Swapping residues in a nanobody against PurS

The target is the phosphoribosylformylglycinamidine synthase subunit PurS from Actinomycetes.

Target sequence: MPVPVAAAGKLLDVRCPSPGASTTTEEQHVARVVVEVMPKAEILDPQGQAITGALSRLGFAGVTDVRQGKRFELEVDGSVGDEELEKIAESLLANTVIEDWAIRRIDGDA

Starting nanobody, numbered sequentially rather than by an antibody scheme: QVQLVESGGGLVQAEGSLRLSCLVSGDTSVIAPMGWYRQAPGKQREFVARITSSGRTEYADSVRGRFTISKDNSKKTLYLQMGSLQPEDTAVYYCRLGPFPEYWGQGTQVTVSS

Predicted structure:
């Protein structure tokens, strides 16, 4: 029963220098994209299970489950839309038989 | 934060139909698959159906041909149309958005009587 610790839920990351009062514009000049890939919820994660067992043997009894994934950080220009990002994740970043992905664009707005 | 709220569960006779809804609220900027899982008392949670943001669907073998997953992006709602229901379909049904961050709804009870 893992509970991820969510900080602010936003990463205030650096955008290209764009002097101005507002961080939100009609156009995004630089887009930083995160693709997180995890085993599907119903799929056994043997590496995570092995780590959980090792942690128990090392005395970390409070850790009851571990699941392992991949994080990809992409920098894209404004021409790359959501459909293209999905194709990239589906075709190259994830094994769609056993993994799911989530795609987020990182920006500084609130 | 994303919140998922299931509705539409209830008591239904065998061979009947039911439609579950899952309303998505909060920050919906994440592009991720959504799905339905179910858990009968004393059993492990099992996969039922999944739909990707592009509309691809997957179904567990036990429900293929009887259940249909769909979504309405304008209403931010995920649906599960369940037909030809049998007593073994009795479970709490959960809506999921994931895999990361992973969100689960509170569940809605479906009970199929003989």
């Amino acid at each position: 029963m893992p509970v991820p610790v969510a900080a602010a839920g936003k990463l205030l990351d650096v955008r290209c220098p764009s002097p101005g009062a507002s961080t939100t514009t009609e156009e995004q000049h630089v887009a930083r994209v995160v693709v997180e890939v995890m085993p599907k919820a119903e799929i056994l994660d043997p590496q995570g299970q092995a780590i959980t067992g090792a942690l128990s043997r090392l005395g970390f009894a409070g850790v009851t489950d571990v699941r392992q994934g991949k994080r990809f950080e992409l920098e894209v220009d404004g021409s790359v839309g959501d459909e293209e990002l999905e194709k990239i994740a589906e075709s190259l970043l994830a094994n769609t038989v056993i993994e799911d992905w989530a795609i987020r664009r990182i920006d500084g707005d609130a | 934060q994303v919140q998922l709220v299931e509705s539409g569960g209830g008591l239904v006779q065998a061979e009947g139909s039911l439609r579950l809804s899952c309303l998505v609220s909060g920050d919906t900027s994440v592009i991720a698959p959504m799905g339905w899982y179910r858990q009968a008392p004393g059993k492990q949670r099992e996969f039922v159906a999944r739909i990707t943001s592009s509309g691809r669907t997957e179904y567990a073998d036990s429900v293929r041909g009887r259940f249909t997953i769909s979504k309405d992006n304008s209403k931010k709602t995920l649906y599960l149309q369940m037909g030809s229901l049998q007593p073994e379909d009795t479970a709490v049904y959960y809506c999921r958005l994931g895999p990361f961050p992973e969100y689960w709804g509170q569940g809605t009870q479906v009970t199929v009587s003989s």

All structures and binding outcomes here are computational predictions, and none has been measured.

Q: Binder Arg50 forms salt bridges with target Glu42 and Asp100 while lying against the like-charged Lys40. Binder Arg96 pairs with the same Asp100 and touches target Ala41. What does R50K+R96K do?

A: The predicted effect is strongly negative, and the starting design remains the incumbent. The model cannot place this candidate reliably. Lysine keeps the charge, so arginine's reach or forked hydrogen-bonding head probably matters at one or both sites.

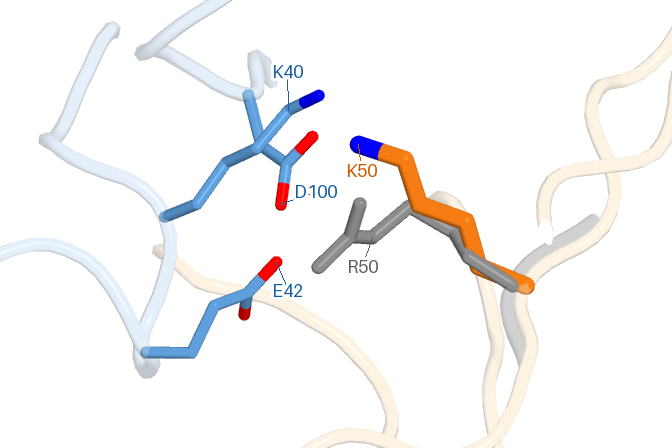
R50K laid onto the earlier pose, with the old side chain gray, the new one orange, and target Lys40, Glu42 and Asp100 blue. Only one of the repeated predictions is pictured each time, with dashes for its possible hydrogen bonds; the text counts only contacts that most of the models share.

Q: Binder Ser29 grazes target Ile103. Binder Ile31 rests against target Asp82, Glu86 and Ile103, sharing a backbone hydrogen bond with the last. How does S29F+I31Y fare in CDR1?

A: It is a poorer predicted binder and is dropped. Phe29 finds no lasting partner, while Tyr31 keeps the backbone bond but nestles against Asp82 alone. The ring may fit less well than an aliphatic chain, though either swap could be responsible.

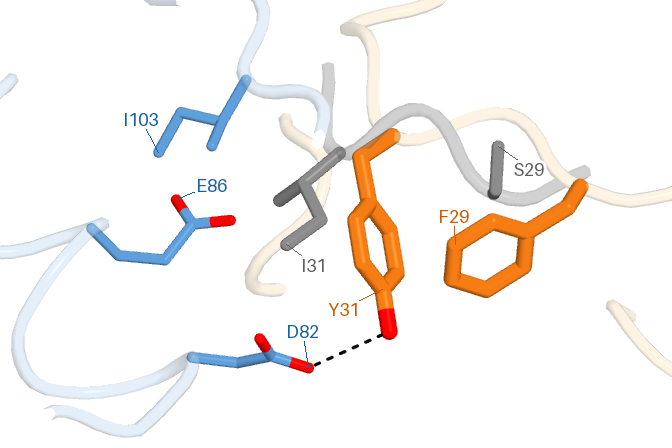
I31Y and S29F with target Asp82, Glu86 and Ile103.

Q: Binder Ala32 sits against target Ala102. What happens with A32P?

A: The swap is expected to hurt, so alanine stays. Pro32 only skims Ala102, although binder Pro33 gains contact with target Trp101, and binder Trp104 with target Ala41. A second consecutive proline may stop CDR1 settling against the target strand.

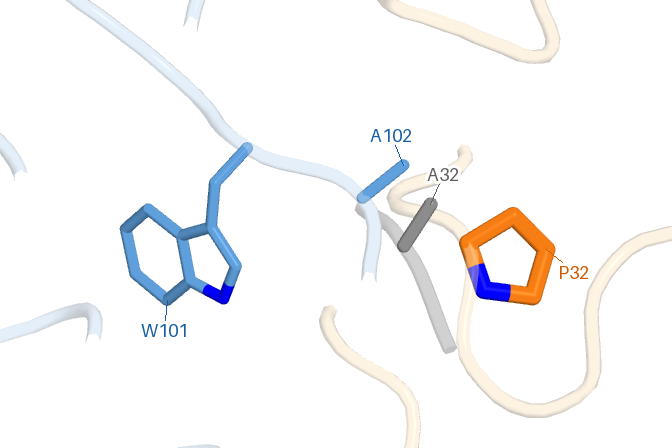
A32P with target Trp101 and Ala102.

Q: Binder Ile31 holds CDR1 to target Asp82, Glu86 and Ile103, while Pro99 in CDR3 covers target Met38, Asp100, Trp101 and Ala102. What about I31F+P99F?

A: This candidate is far less likely to bind, by the model, and is discarded. No dependable complex emerges. Large rings may crowd these already occupied sites, but their effects cannot be separated.

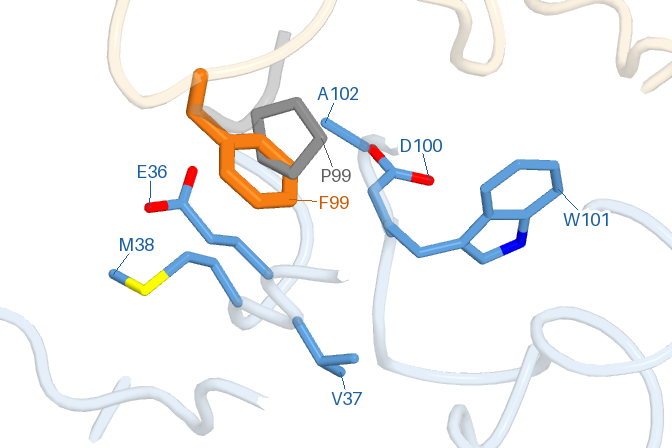
P99F with target Glu36 to Met38 and Asp100 to Ala102.

Q: I31R+R50N changes the binder's isoleucine beside target Asp82 and Glu86, and its arginine bridging target Glu42 and Asp100. What follows?

A: The pair is predicted to be very harmful, and the incumbent stands. The binding position becomes uncertain. Short, neutral asparagine cannot make Arg50's salt bridges, a plausible cause, though arginine at 31 may contribute despite its acidic neighbors.

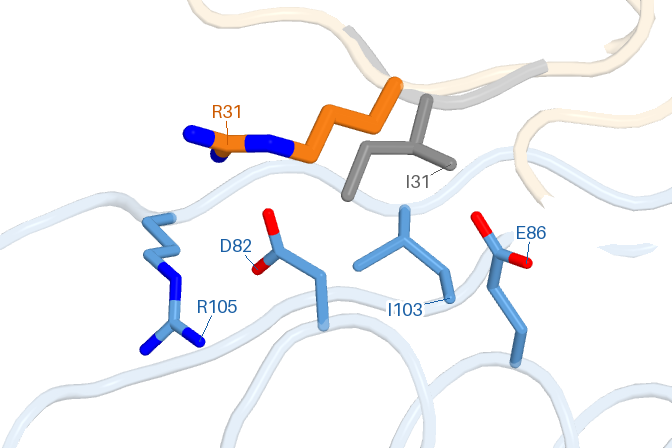
I31R with target Asp82, Glu86, Ile103 and Arg105.

Q: The same binder residues, one gripping target Ile103 and the other Glu42 and Asp100, change in I31L+R50W. How does that go?

A: Again the predicted effect is strongly negative, and neither swap is kept. The model settles on no trustworthy arrangement. Leucine is a mild change, so suspicion falls mainly on placing bulky, uncharged tryptophan between two acidic groups.

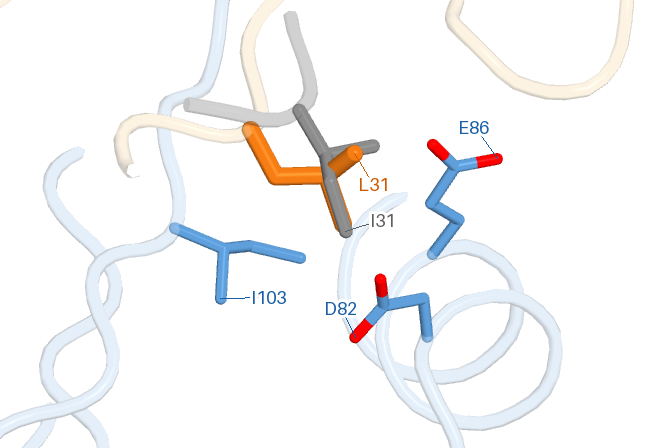
I31L with target Asp82, Glu86 and Ile103.

Q: In the binder's CDR2, Ser54 brushes target Glu86, and Glu58 forms a salt bridge with target Lys40. What comes of S54A+E58D?

A: It is predicted to be harmless but no better, so the incumbent stays. The binder repositions, with Ala54 still brushing Glu86 and the shorter Asp58 losing Lys40. That salt bridge appears dispensable here.

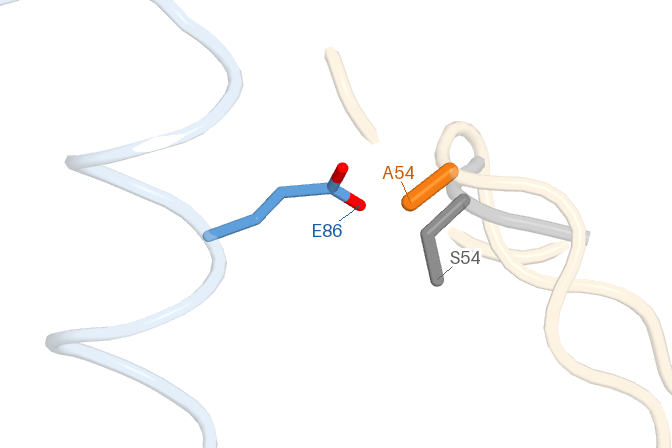
S54A with target Glu86.

Q: And S54D, at that same light contact with target Glu86?

A: The predicted effect is neutral, and serine is retained. The binder moves, leaving Asp54 near the like-charged target Glu90. Any repulsion seems inexpensive, perhaps because this position is only loosely engaged.

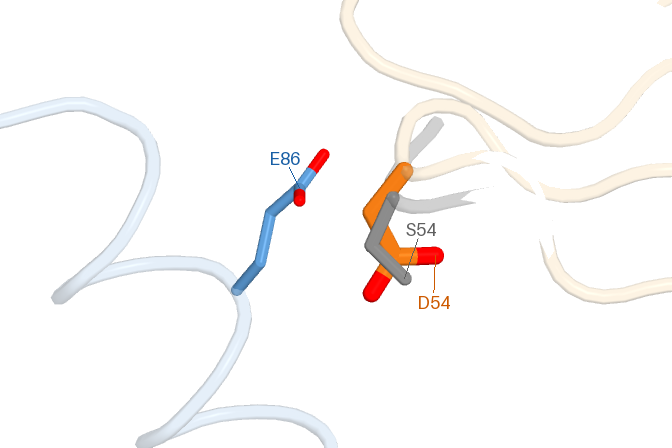
S54D with target Glu86.

Q: Binder Thr52 has no regular partner, whereas binder Pro99 meets target Met38, Asp100, Trp101 and Ala102. What does T52V+P99A bring?

A: It is expected to help and becomes the incumbent. Val52 now leans on target Glu90 and Trp101, while Ala99 keeps proline's contacts except Ala102. Binder Ile31 and Pro33 also reach Trp101, giving up packing with target Ile103 and Asp100, respectively. Trading threonine's hydroxyl for a methyl may complete a nonpolar cluster around the tryptophan, though neither swap is tested alone.

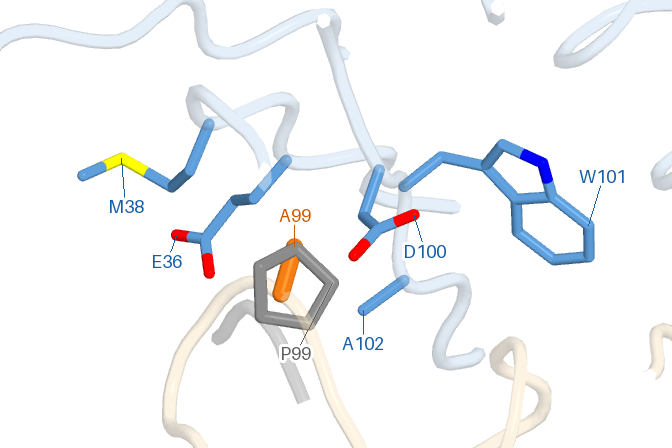
P99A with target Glu36, Met38, Asp100, Trp101 and Ala102.

Q: Binder Glu58 pairs with target Lys40, and Gly98 in CDR3 just reaches target Asp100 and Trp101. How does E58Y+G98S compare?

A: It is less likely to bind, by the model, and is set aside. Tyr58 loses Lys40, and Ser98 skims target Trp101 and Ala102. The shifted binder gains hydrogen bonds to target Arg105 and Glu90, but its framework Tyr37 leaves target Ala41 and Glu42. Those losses may outweigh the gains.

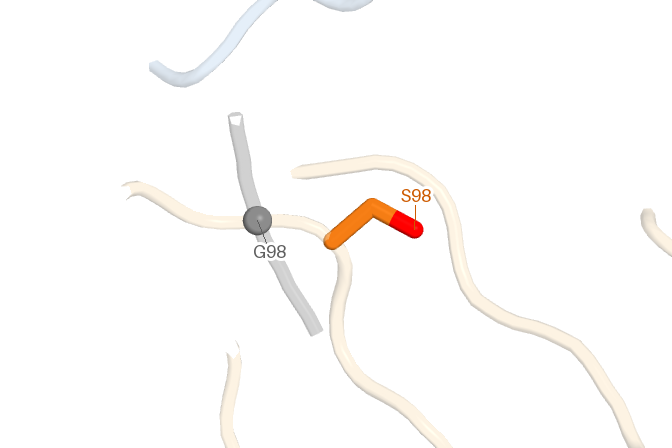
G98S, with no target residue near enough to draw.

Q: Binder Val30 makes glancing contact with target Ile103 and Arg104. What does V30I change?

A: Predicted binding stays about level, and valine remains. Ile30 fits more closely against Arg104, but the extra methyl group apparently adds little.

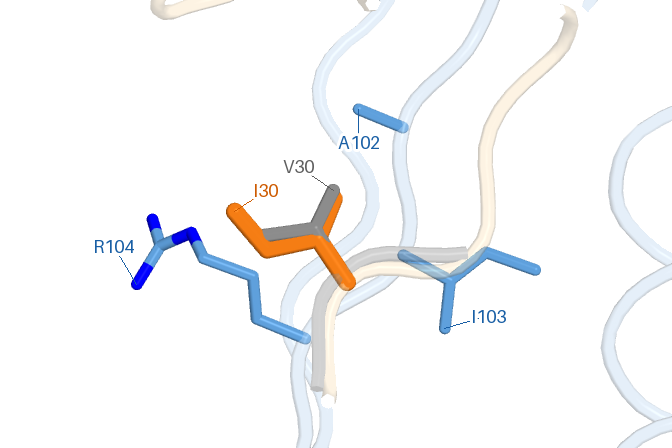
V30I with target Ala102, Ile103 and Arg104.

Q: E58D+G98N shortens the binder's partner for target Lys40 and enlarges its glycine near target Asp100 and Trp101. What is the result?

A: The predicted effect is negative, so the incumbent holds. Asp58 loses the salt bridge, and Asn98 makes only faint contacts. As the binder moves, CDR1 gains contact with target Arg105 and Ile103, but binder Ile31 leaves Trp101, and binder Tyr37 loses target Ala41 and its hydrogen bond to target Glu42. Since E58D was tolerated earlier, asparagine is the likelier cause.

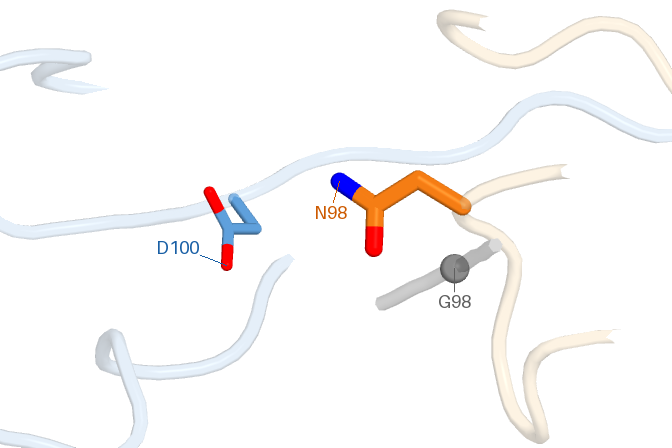
G98N with target Asp100.

Q: Binder Phe100 lies across target Glu36 and Met38. How about F100W?

A: The swap is predicted to be harmless, without a gain, and is not adopted. Trp100 meets the same residues, suggesting room for a larger ring but little more for it to grip.

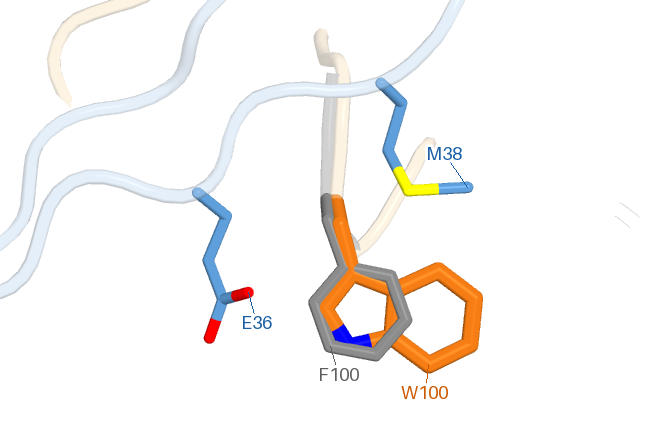
F100W with target Glu36 and Met38, the old binder laid onto the new pose.

Q: Binder Gly98 still sits at the fringe of target Asp100 and Trp101. What does G98S do alone?

A: It gives a better predicted binder, the new incumbent. Ser98 itself touches the target only lightly, but the binder resettles so that its Phe100 adds target Trp101 and Ala102. Binder Arg96 loses target Ala41 and its salt bridge to Asp100, and binder Tyr37 loses packing with target Glu42. Serine, less flexible than glycine, may act by shaping CDR3. This also implicates tyrosine in the earlier E58Y+G98S result.

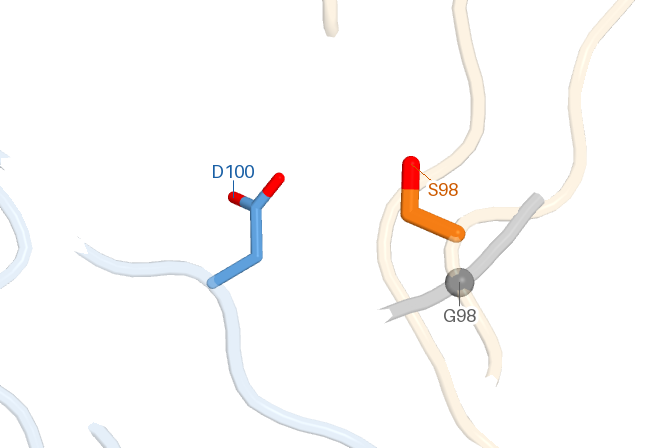
G98S with target Asp100.

Q: Binder Glu58 bridges to target Lys40, and binder Phe100 now spans target Glu36, Met38, Trp101 and Ala102. Where does E58W+F100H lead?

A: It is expected to hurt badly and is dropped. Trp58 merely grazes target Glu90. His100 keeps Glu36 and Met38 and adds a backbone hydrogen bond with target Arg104, but loses Trp101 and Ala102. Binder Arg96 regains its salt bridge without rescuing the candidate. The smaller, more polar ring at 100, the bulk at 58, or both may be responsible.

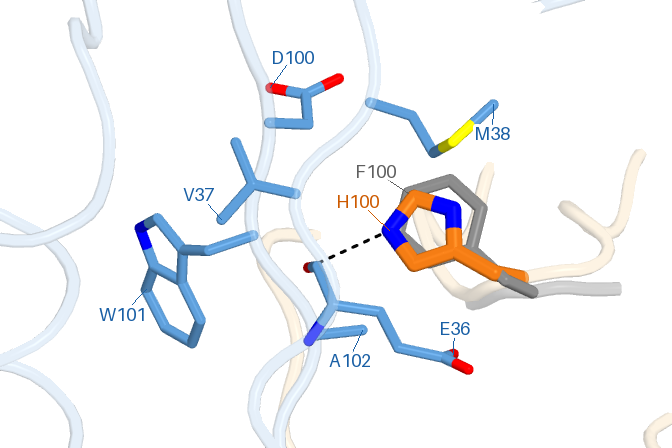
F100H with target Glu36 to Met38 and Asp100 to Ala102.

Q: Binder Ile31 now touches target Asp82 and Trp101 and keeps its backbone bond to target Ile103. What about I31L by itself?

A: The predicted effect is neutral, leaving the incumbent in place. Leu31 preserves those contacts and adds packing against Ile103. Although the background has changed, this supports R50W as the main problem in I31L+R50W.

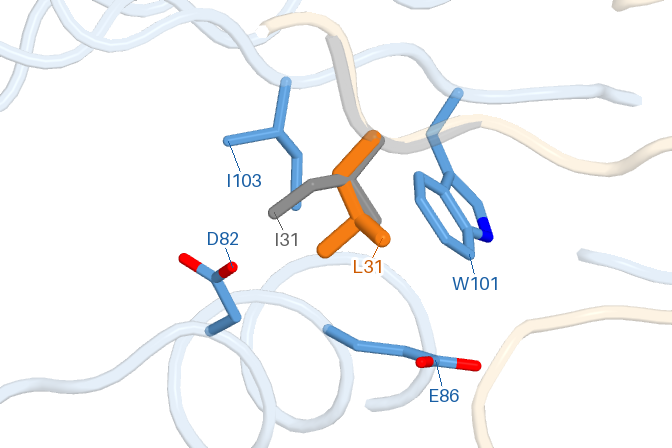
I31L with target Asp82, Glu86, Trp101 and Ile103.

Q: Binder Ser98 skims target Asp100, Trp101 and Ala102, while binder Tyr103 has no consistent target contact. What happens with S98N+Y103K?

A: This is a much poorer predicted binder and is not kept. Contacts at the swapped sites hardly change, yet the binder shifts. Its Ser29 and Phe100 gain target Arg105 and Asp100, respectively, but its Ile31 leaves Trp101, and its Tyr37 and Phe47 lose their hold on target Glu42. Either swap might distort CDR3, and the losses resemble those of the earlier Asn98 candidate.

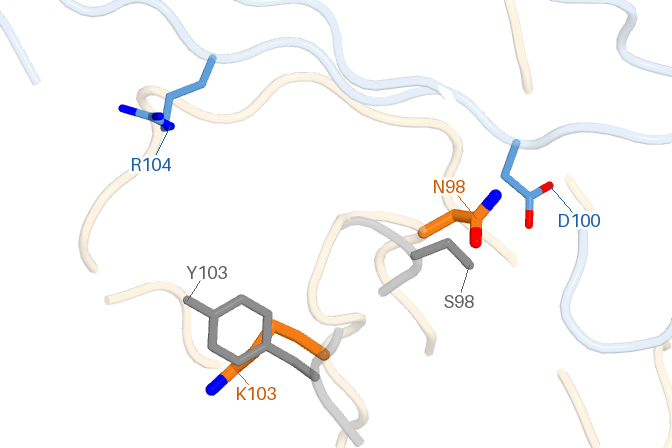
S98N and Y103K with target Asp100 and Arg104.

Q: Binder Ile31 contacts target Asp82, Trp101 and the Ile103 backbone, while binder Met34 has no stable partner on the target. How does I31M+M34E fare?

A: The pair is predicted to be helpful and becomes the incumbent. Met31 keeps Asp82 and the backbone bond, trading Trp101 for packing against Ile103, and binder Val52 gains target Glu86. Glu34 stays unengaged. Flexible methionine may fit better, but the contacts do not clearly explain the gain or assign it to either swap.

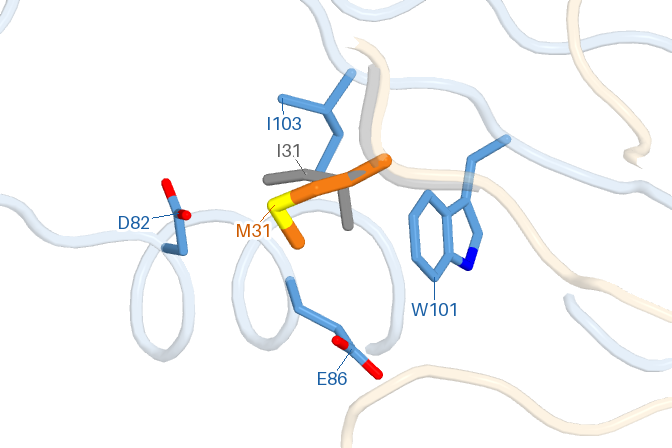
I31M with target Asp82, Glu86, Trp101 and Ile103.

The best design overall carries I31M+M34E+T52V+G98S+P99A. It is a far better predicted binder than the start, and its interface is modelled with confidence.

Final sequence: QVQLVESGGGLVQAEGSLRLSCLVSGDTSVMAPEGWYRQAPGKQREFVARIVSSGRTEYADSVRGRFTISKDNSKKTLYLQMGSLQPEDTAVYYCRLSAFPEYWGQGTQVTVSS

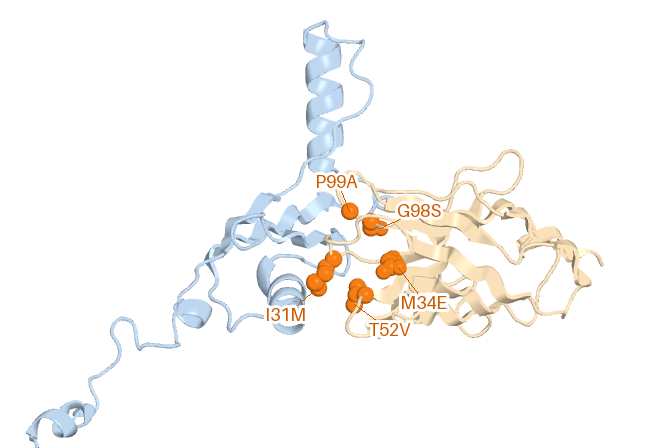
The final complex, with the target pale blue, the binder pale orange, and side chains that differ from the start as orange spheres.

The predictions favor a binder that covers the target strand from Trp101 to Ile103 with nonpolar side chains. On the binder, that means a nonaromatic hydrophobic residue at 31 with its backbone hydrogen bond intact, alanine at 32, proline at 33, valine at 52 together with alanine at 99, and a hydrophobic aromatic ring at 100. A small serine at 98 appears to help position that ring.

They also favor polar partners for the target's acidic groups: binder Arg50 for target Glu42 and Asp100, binder Tyr37 for Glu42 with framework Phe47 alongside, and binder Arg56 for target Glu90, although only Arg50 among these was varied. Binder Ser54 hydrogen-bonds to target Glu86 in the final design but tolerated change earlier, and the salt bridges from binder Glu58 and Arg96 could each be lost without a net penalty.

The predictions disfavor proline at binder position 32 and tyrosine at 58. On the weaker evidence of paired swaps, they also discourage replacing Arg50, aromatic rings at 31 or 99, tryptophan at 58, asparagine at 98 and histidine at 100. Candidates that gained target Arg105 while losing the framework's hydrogen bond to target Glu42 were consistently poorer predicted binders.